Fitting a helical minibinder to an anti-anti-sigma factor

The site on this anti-anti-sigma factor from Micromonosporaceae posed a problem of shape and charge. Its helices displayed alanines, leucines and isoleucines, which offer nonpolar surface but no side-chain hydrogen bonds, alongside aspartates and arginines, which are costly to bury without a partner. An 86-residue minibinder had to cover the first kind of surface while accommodating the second. All structures and binding outcomes here were computed, and none was measured in a laboratory.

Target sequence: MTSTLPSSPPDSTVPHVRVEITDELDLDGLPEVAHVLDQVLALRPREVTIDLAGCRHVDAAAIALLLDVHRRLSRRDGTLTLSNPHPRIRRILDTAGVGATVPVVDSPRTPVRGRARVASGPR

Starting binder: DNEELKFVLKELAKEITKAFEETDKIIGESSEFVREILKEMKKQLKSFLKKIAKSDDKERREFILRLFKALYQLLLSFIKKVKKQR

Predicted structure:
């Protein structure tokens, strides 16, 4: 039995998607963020990074959403990574045990700063 | 089916409350930060159950149920870890 290659593999042209949280991730804003993440997941990316550098607050509902996204990505051999959480948020994630399930990293953020007004960025 | 869902949600709320009370006894006078996290998880789980019971929209209900499931599993893992330390 041959499953012709094109019929089953995910589209590998979308390897990595980065979603930036610019304020709070809490119950009130969750539907909008969840909608964005649903659209991202529909692209079948291999890796999704949620950048928390601009995020000042995360509640339990937000943690639930992150875990749900992690589970949905994992079913397709994708990976969710959380990056650059504020130290207080990092402590919450670590204490709640999220870090054992979802990788939390610190990555260089300053390159994004130079590119933040980047609608006309270089080639 | 609505009545069956409401019954299941009520029983889950009781189990969540019981798990919190048992874990709170074990935490005792340990870290208040740990207690705060546990309290927030309990509050949010019960809020999710309330929203599921009130929602007329199947897609919204399914979404909240997924969040409830994810957080409940985290709570169970959290409780297991706390019990192992004390």
């Amino acid at each position: 039995m041959t499953s012709t290659l094109p019929s089953s593999p995910p589209d590998s042209t979308v390897p990595h998607v980065r979603v930036e949280i610019t304020d709070e991730l809490d119950l009130d804003g969750l539907p909008e963020v969840a909608h964005v993440l649903d659209q991202v997941l529909a692209l079948r990316p291999r890796e999704v990074t949620i950048d928390l550098a601009g995020c000042r607050h995360v509640d339990a509902a937000a943690i639930a959403l992150l875990l749900d996204v992690h589970r949905r990505l994992s079913r397709r051999d994708g990976t969710l990574t959380l990056s650059n959480p504020h130290p207080r948020i990092r402590r919450i994630l670590d204490t709640a045990g999220v870090g054992a399930t979802v990788p939390v990293v610190d990555s260089p953020r300053t390159p994004v700063r130079g590119r933040a007004r980047v609608a006309s960025g270089p080639r | 089916d609505n009545e069956e869902l409401k019954f299941v949600l009520k029983e889950l709320a009781k189990e969540i409350t019981k798990a919190f009370e048992e874990t709170d006894k074990i935490i005792g006078e340990s870290s208040e930060f740990v207690r705060e996290i546990l309290k927030e998880m309990k509050k949010q789980l019960k809020s999710f159950l309330k929203k599921i019971a009130k929602s007329d929209d199947k897609e919204r209900r399914e979404f909240i149920l997924r969040l409830f499931k994810a957080l409940y599993q985290l709570l169970l893992s959290f409780i297991k870890k706390v019990k192992k330390q004390r």

The binder met the target with its second and third helices. Each round introduced mutations into the template, meaning the best design so far, and was judged against it.

Round 1. The mutations I27->V, in binder helix 1, and K84->A, in helix 3, shortened residues that had no steady target contact. The predicted outcome was a loss. The new residues made no steady contact either, but binder I37 lost target A96 and binder A70 lost target L67. Any effect was presumably indirect, and the template was kept.

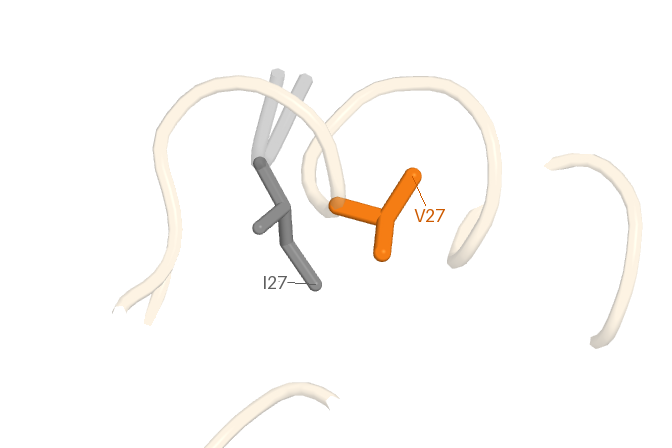
Binder I27->V, with no target residue near enough to draw; close-ups show the old side chain in gray, the new one in orange and target residues in blue. Each close-up shows one of several predicted models, with close polar atoms joined by dashes; the text goes by what most predictions agree on, which may be fewer bonds.

Round 2. A70->Y and L71->F put aromatic rings into helix 3, where binder A70 had rested against target A64 and L67, and binder L71 against target A60. According to the prediction, the pair made the binder far worse at holding the target. No reliable binding pose emerged. The rings probably crowded a close approach between helices, though neither could be blamed individually.

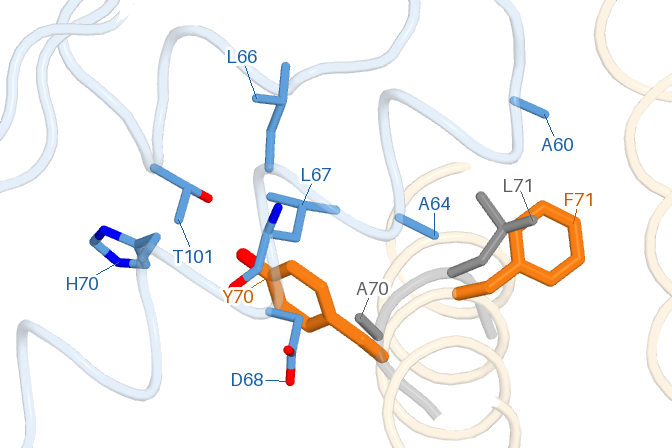
Binder A70->Y and L71->F, overlaid on the earlier design's pose near target A60, A64, L67 and D68.

Round 3. L67->V shortened a binder leucine in helix 3 that had lain against target A64 and L65. With this mutation, the binder was expected to bind much less avidly. The model could not place it with confidence. Valine has less reach than leucine and branches at the beta carbon, which suits helices less well; either could have mattered.

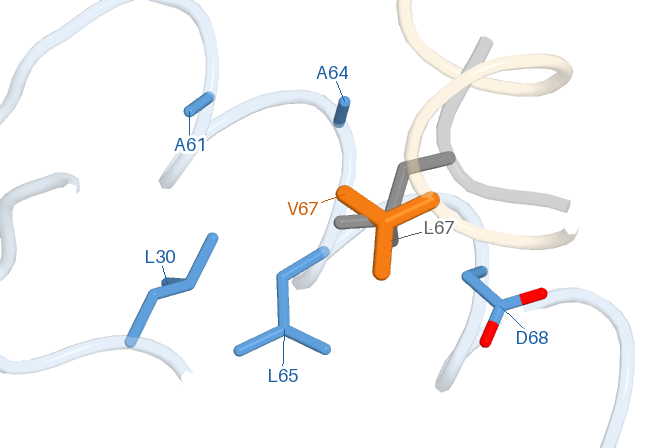
Binder L67->V beside target L30, A61, A64, L65 and D68.

Round 4. L67->I and L71->V replaced the binder leucines that covered target A64 and L65, and target A60, respectively. Predicted affinity was far lower than the template's, again without a trustworthy pose. Isoleucine matches leucine in size, so the results with both valine and isoleucine hinted that position 67 needed leucine's shape. L71->V, however, could also have contributed.

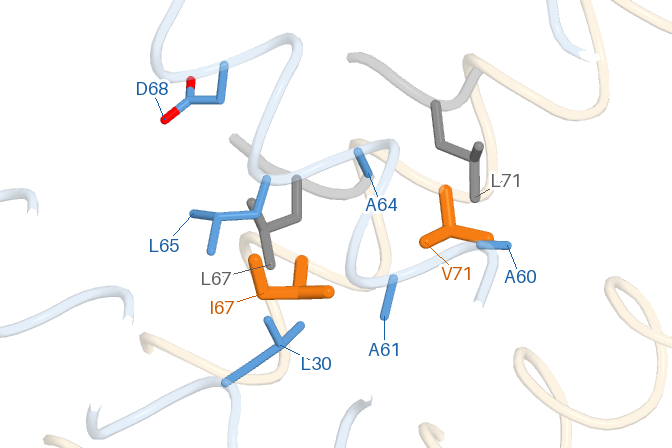
Binder L67->I and L71->V near target A60, A61, A64 and L65.

Round 5. M41->A cut back a helix 2 methionine that had contacted target A96. The computed outcome was a large loss, and the binder's placement became uncertain. A target alanine projects very little, so the binder probably had to supply the reach with a long side chain. The starting design remained the template.

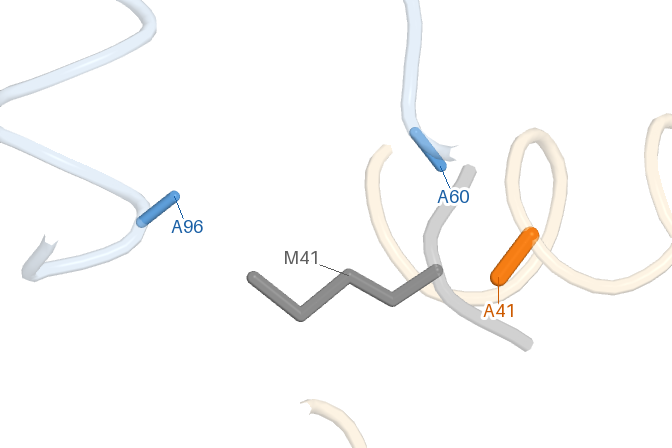
Binder M41->A opposite target A60 and A96.

Round 6. V34->T changed a helix 2 residue that only grazed target T95, and S55->T changed a loop residue with no steady target contact. The prediction was that the pair made the binder better at holding the target. Binder T34 still grazed target T95, T55 stayed clear, and binder A70 lost its contact with target L67. These contacts did not explain the gain. Both mutations entered the template.

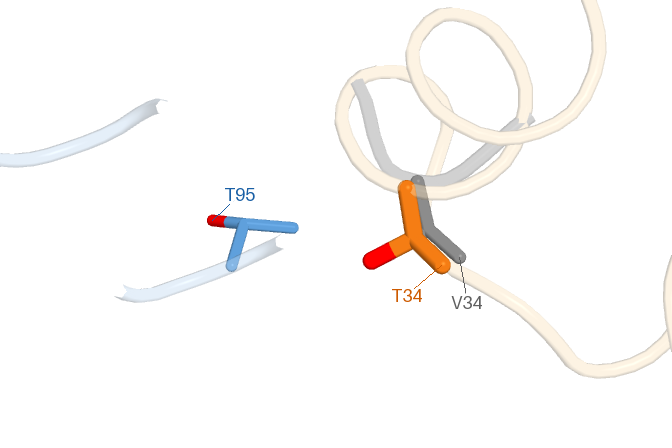
Binder V34->T beside target T95.

Round 7. S47->N and K51->L altered helix 2 near target L27, which the serine had brushed and the lysine had leaned against. With both, the binder was predicted to bind more avidly. Binder N47 still brushed L27, L51 kept the lysine's contact, and binder F63 gained target L65. Leucine is a reasonable neighbor for another leucine, but neither mutation was tested alone. Both were carried forward.

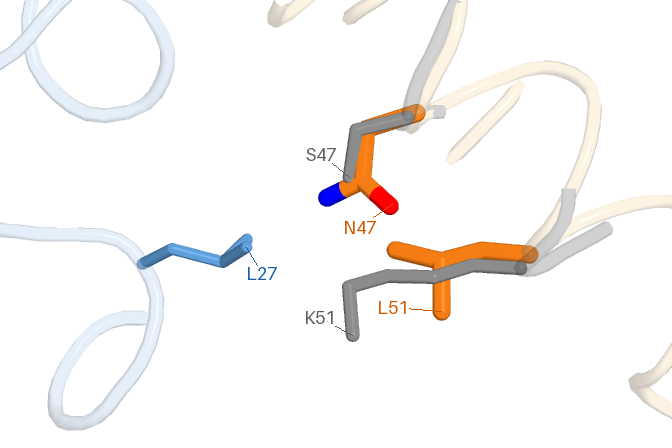
Binder S47->N and K51->L around target L27.

Round 8. R66->A and F78->M both fell in helix 3. Binder R66 had lain against target D68 and formed a salt bridge with it, despite the like charge of target R72 nearby; binder F78 had skimmed target T95 and A96. Modelled affinity dropped far below the template's. A66 hardly reached D68, and binder I37 lost target A96, although M78 settled against T95 and A96. The missing salt bridge was a plausible cause, but it was not isolated. The pair was discarded.

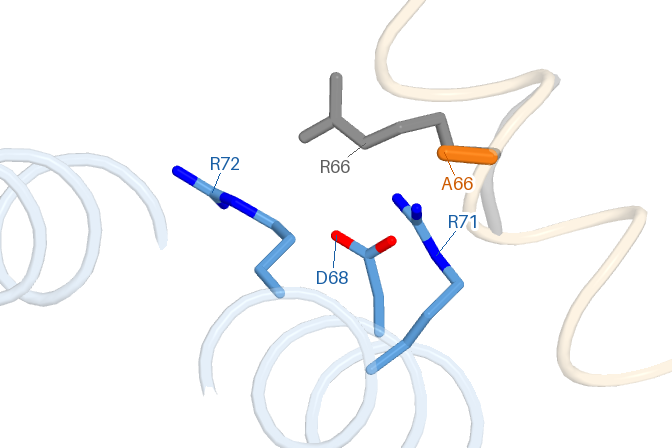
Binder R66->A facing target D68, R71 and R72.

Round 9. E40->V replaced a helix 2 glutamate lightly touching target D59 and A60, while F63->L replaced a helix 3 ring lying on target A34 and L65. The predicted result was a large loss. Binder V40 only grazed A60, L63 kept A34 but traded L65 for target P31, and binder I37 lost target I92 and A96. Changes along both helices suggested a shifted fit, which either mutation might have caused. The template stood.

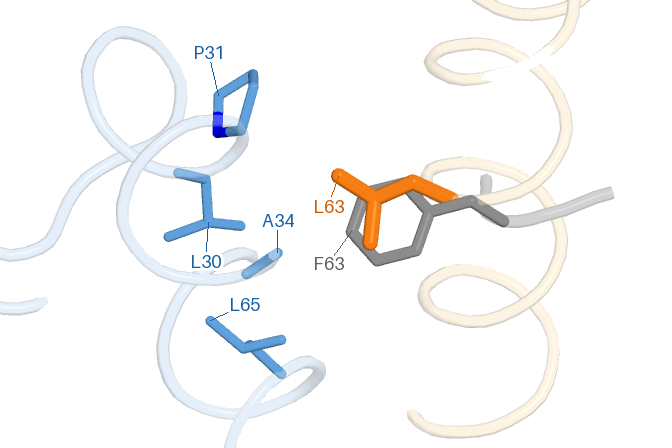
Binder F63->L among target L30, P31, A34 and L65.

Round 10. I64->Y enlarged a helix 3 residue that had no steady target contact. According to the prediction, it improved the binder's hold. The tyrosine itself just brushed target P31, but binder Q44 gained a hydrogen bond to target D59 and binder N47 closed onto target L27, while binder F63 lost target L65. The ring may have helped by adjusting how the helices sat. This variant became the template.

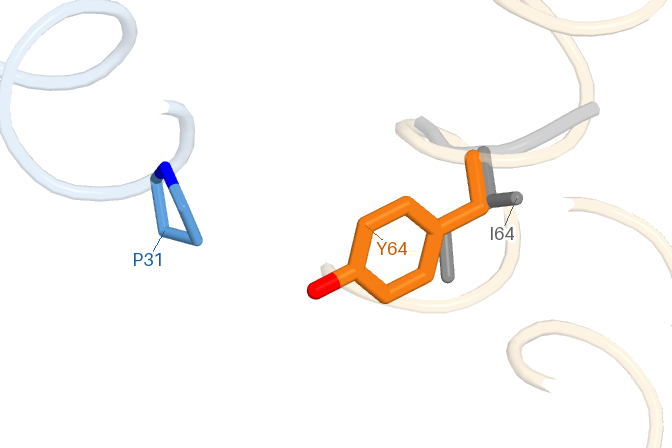
Binder I64->Y near target P31.

Round 11. K81->L made a helix 3 position nonpolar where the lysine had no steady target contact. The binder was expected to bind about as before. L81 grazed target T95 and G97, and binder L74 gained target V98, but binder M41 and L74 both lost target A96. Contacts seemed to have been exchanged without net benefit, and the mutation was not kept.

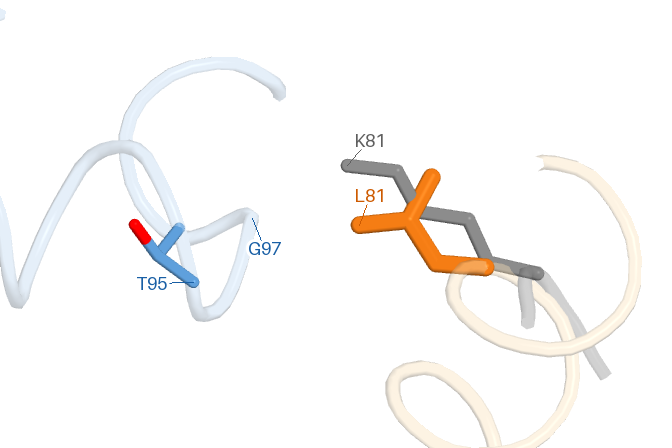
Binder K81->L near target T95 and G97.

Round 12. L51->R was combined with K81->L; binder L51 had covered target L27, while K81 had no steady partner. Predicted affinity was similar to the template's. R51 preserved the L27 contact and formed a salt bridge with target D28, and L81 grazed target T95. Binder L74 again gained target V98, and binder M41 lost target A96. Exposed salt bridges compete with water, which may explain the lack of gain. The template was unchanged.

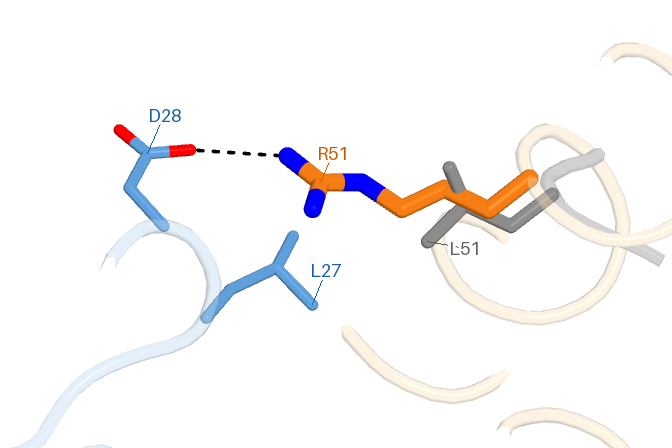
Binder L51->R beside target L27 and D28.

Round 13. K18->E reversed a charge in helix 1, at a position with no steady target contact. The computed outcome was a wash. The glutamate found no partner either, so it probably lay too far from the site to matter. It was not adopted.

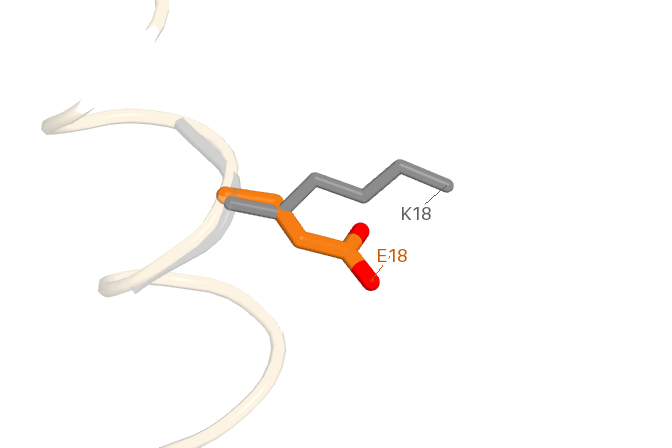
Binder K18->E, with no target residue close enough to show.

Round 14. M41->A was now made in the current template, where the methionine still contacted target A96. The model predicted a weaker hold on the target. Binder A41 only grazed target A60, while binder A70 gained a contact with target A64. A pose survived this time, yet alanine had fared worse in both backgrounds, supporting a need for reach at this position. Methionine stayed.

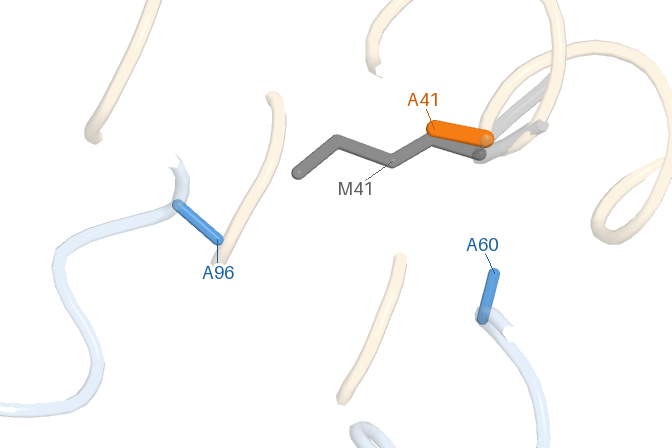
Binder M41->A in the later template, with target A60 and A96.

Round 15. Q73->L and L74->F changed neighbors in helix 3: Q73 had no steady target contact, and L74 had lain against target L67 and A96. The variant was predicted to bind less avidly. L73 stayed clear, while F74 reached target I63, L67, I92, L93, A96 and V98. Binder E40 gained a salt bridge to target R88, and binder K81 met target A96. However, binder F33 and I37 lost target T95, and M41 lost A96. The ring may have won its contacts by displacing helix 2. Neither mutation was kept.

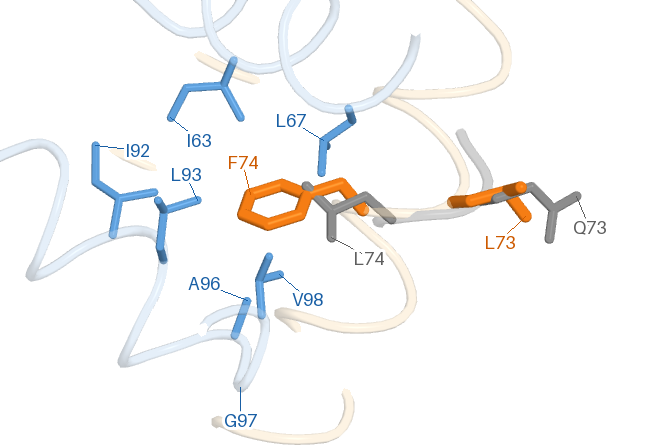
Binder Q73->L and L74->F, with target I63, L67, I92, L93, A96 and V98.

Round 16. A19->I added bulk to helix 1, where the alanine had no steady target contact. Computed affinity was much the same as the template's. The isoleucine also stayed off the target, so its extra nonpolar surface apparently had nothing there to cover. The template was retained.

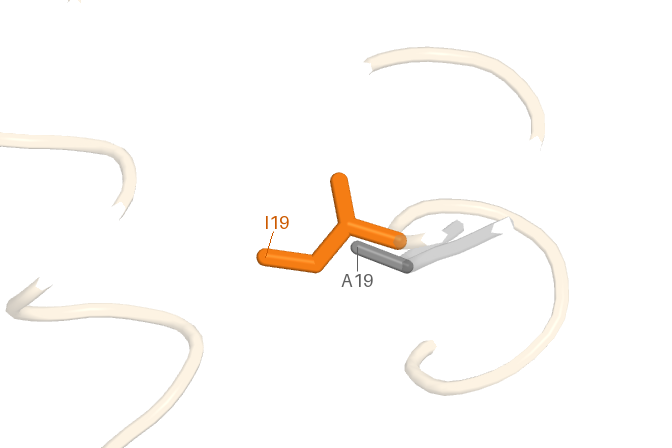
Binder A19->I, with no target residue within drawing range.

Round 17. L51->R, at the binder's contact with target L27, was paired with Q73->L, at a position without a steady partner. The predicted outcome was neither gain nor loss. R51 again touched L27 and bridged to target D28, while L73 remained clear. The apparent tolerance of Q73->L pointed toward L74->F as the likelier problem in round 15. The template stayed in place.

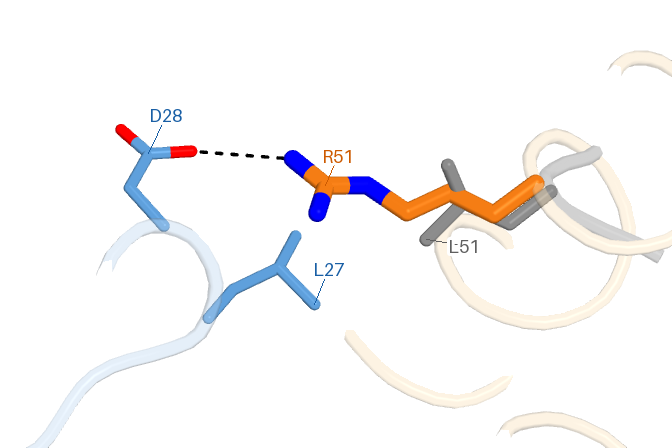
Binder L51->R, from the variant that also carried Q73->L, next to target L27 and D28.

Round 18. E40->Q accompanied L51->R. Binder L51 had covered target L27; binder E40 had contacted target D59 and A60 and hydrogen-bonded to the A60 backbone, despite sharing the charge of D59. According to the prediction, the binder held the target no better or worse. Q40 merely brushed D59 and A60, and R51 kept L27 while bridging to target D28. Relief of repulsion may have been offset by the lost hydrogen bond. The pair was not adopted.

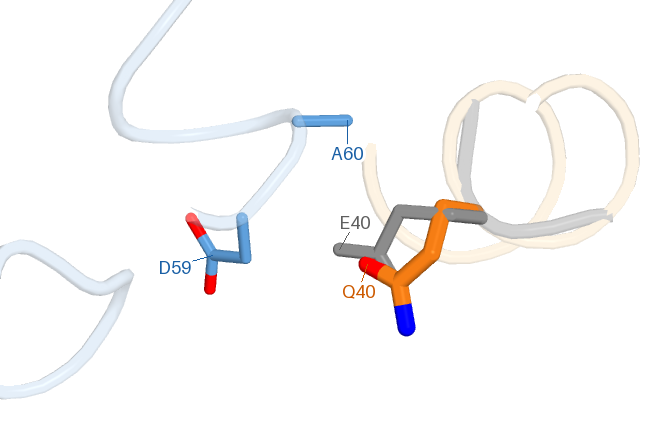
Binder E40->Q beside target D59 and A60.

The best design overall was the template from round 10, carrying V34->T, S47->N, K51->L, S55->T and I64->Y. It was predicted to bind far better than the starting design, with a confidently modelled interface.

Final binder: DNEELKFVLKELAKEITKAFEETDKIIGESSEFTREILKEMKKQLKNFLKLIAKTDDKERREFYLRLFKALYQLLLSFIKKVKKQR

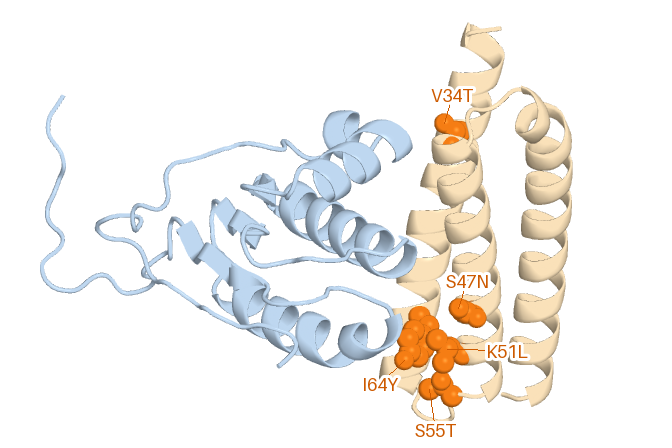
The final complex, with the target in pale blue, the binder in pale orange and side chains that differ from the start as orange spheres.

The predictions favored a closely fitted nonpolar core. The clearest preferences were for leucine at binder position 67, against target L30, A64, L65 and D68, and a long side chain such as methionine at 41, reaching target A96. Paired mutations gave weaker support for keeping a small residue at 70, leucines at 71 and 74, and an aromatic ring at 63. Binder F33, I37 and F78 covered target T95, and F48 covered target L27, A61 and A64, though F33, I37 and F48 were never varied.

Around this core, the predictions favored designs that kept binder R66 paired with target D68 and carried tyrosine at 64, which brought a hydrogen bond from binder Q44 to target D59. Binder N47 and L51 covered target L27, with arginine apparently serving as well as leucine at 51. The changes to avoid were shortening the side chain at 41 or 67 and, more tentatively, introducing beta-branched residues at 67 and 71 or rings at 70, 71 and 74. An added salt bridge or a wider spread of contacts did not by itself promise better predicted binding.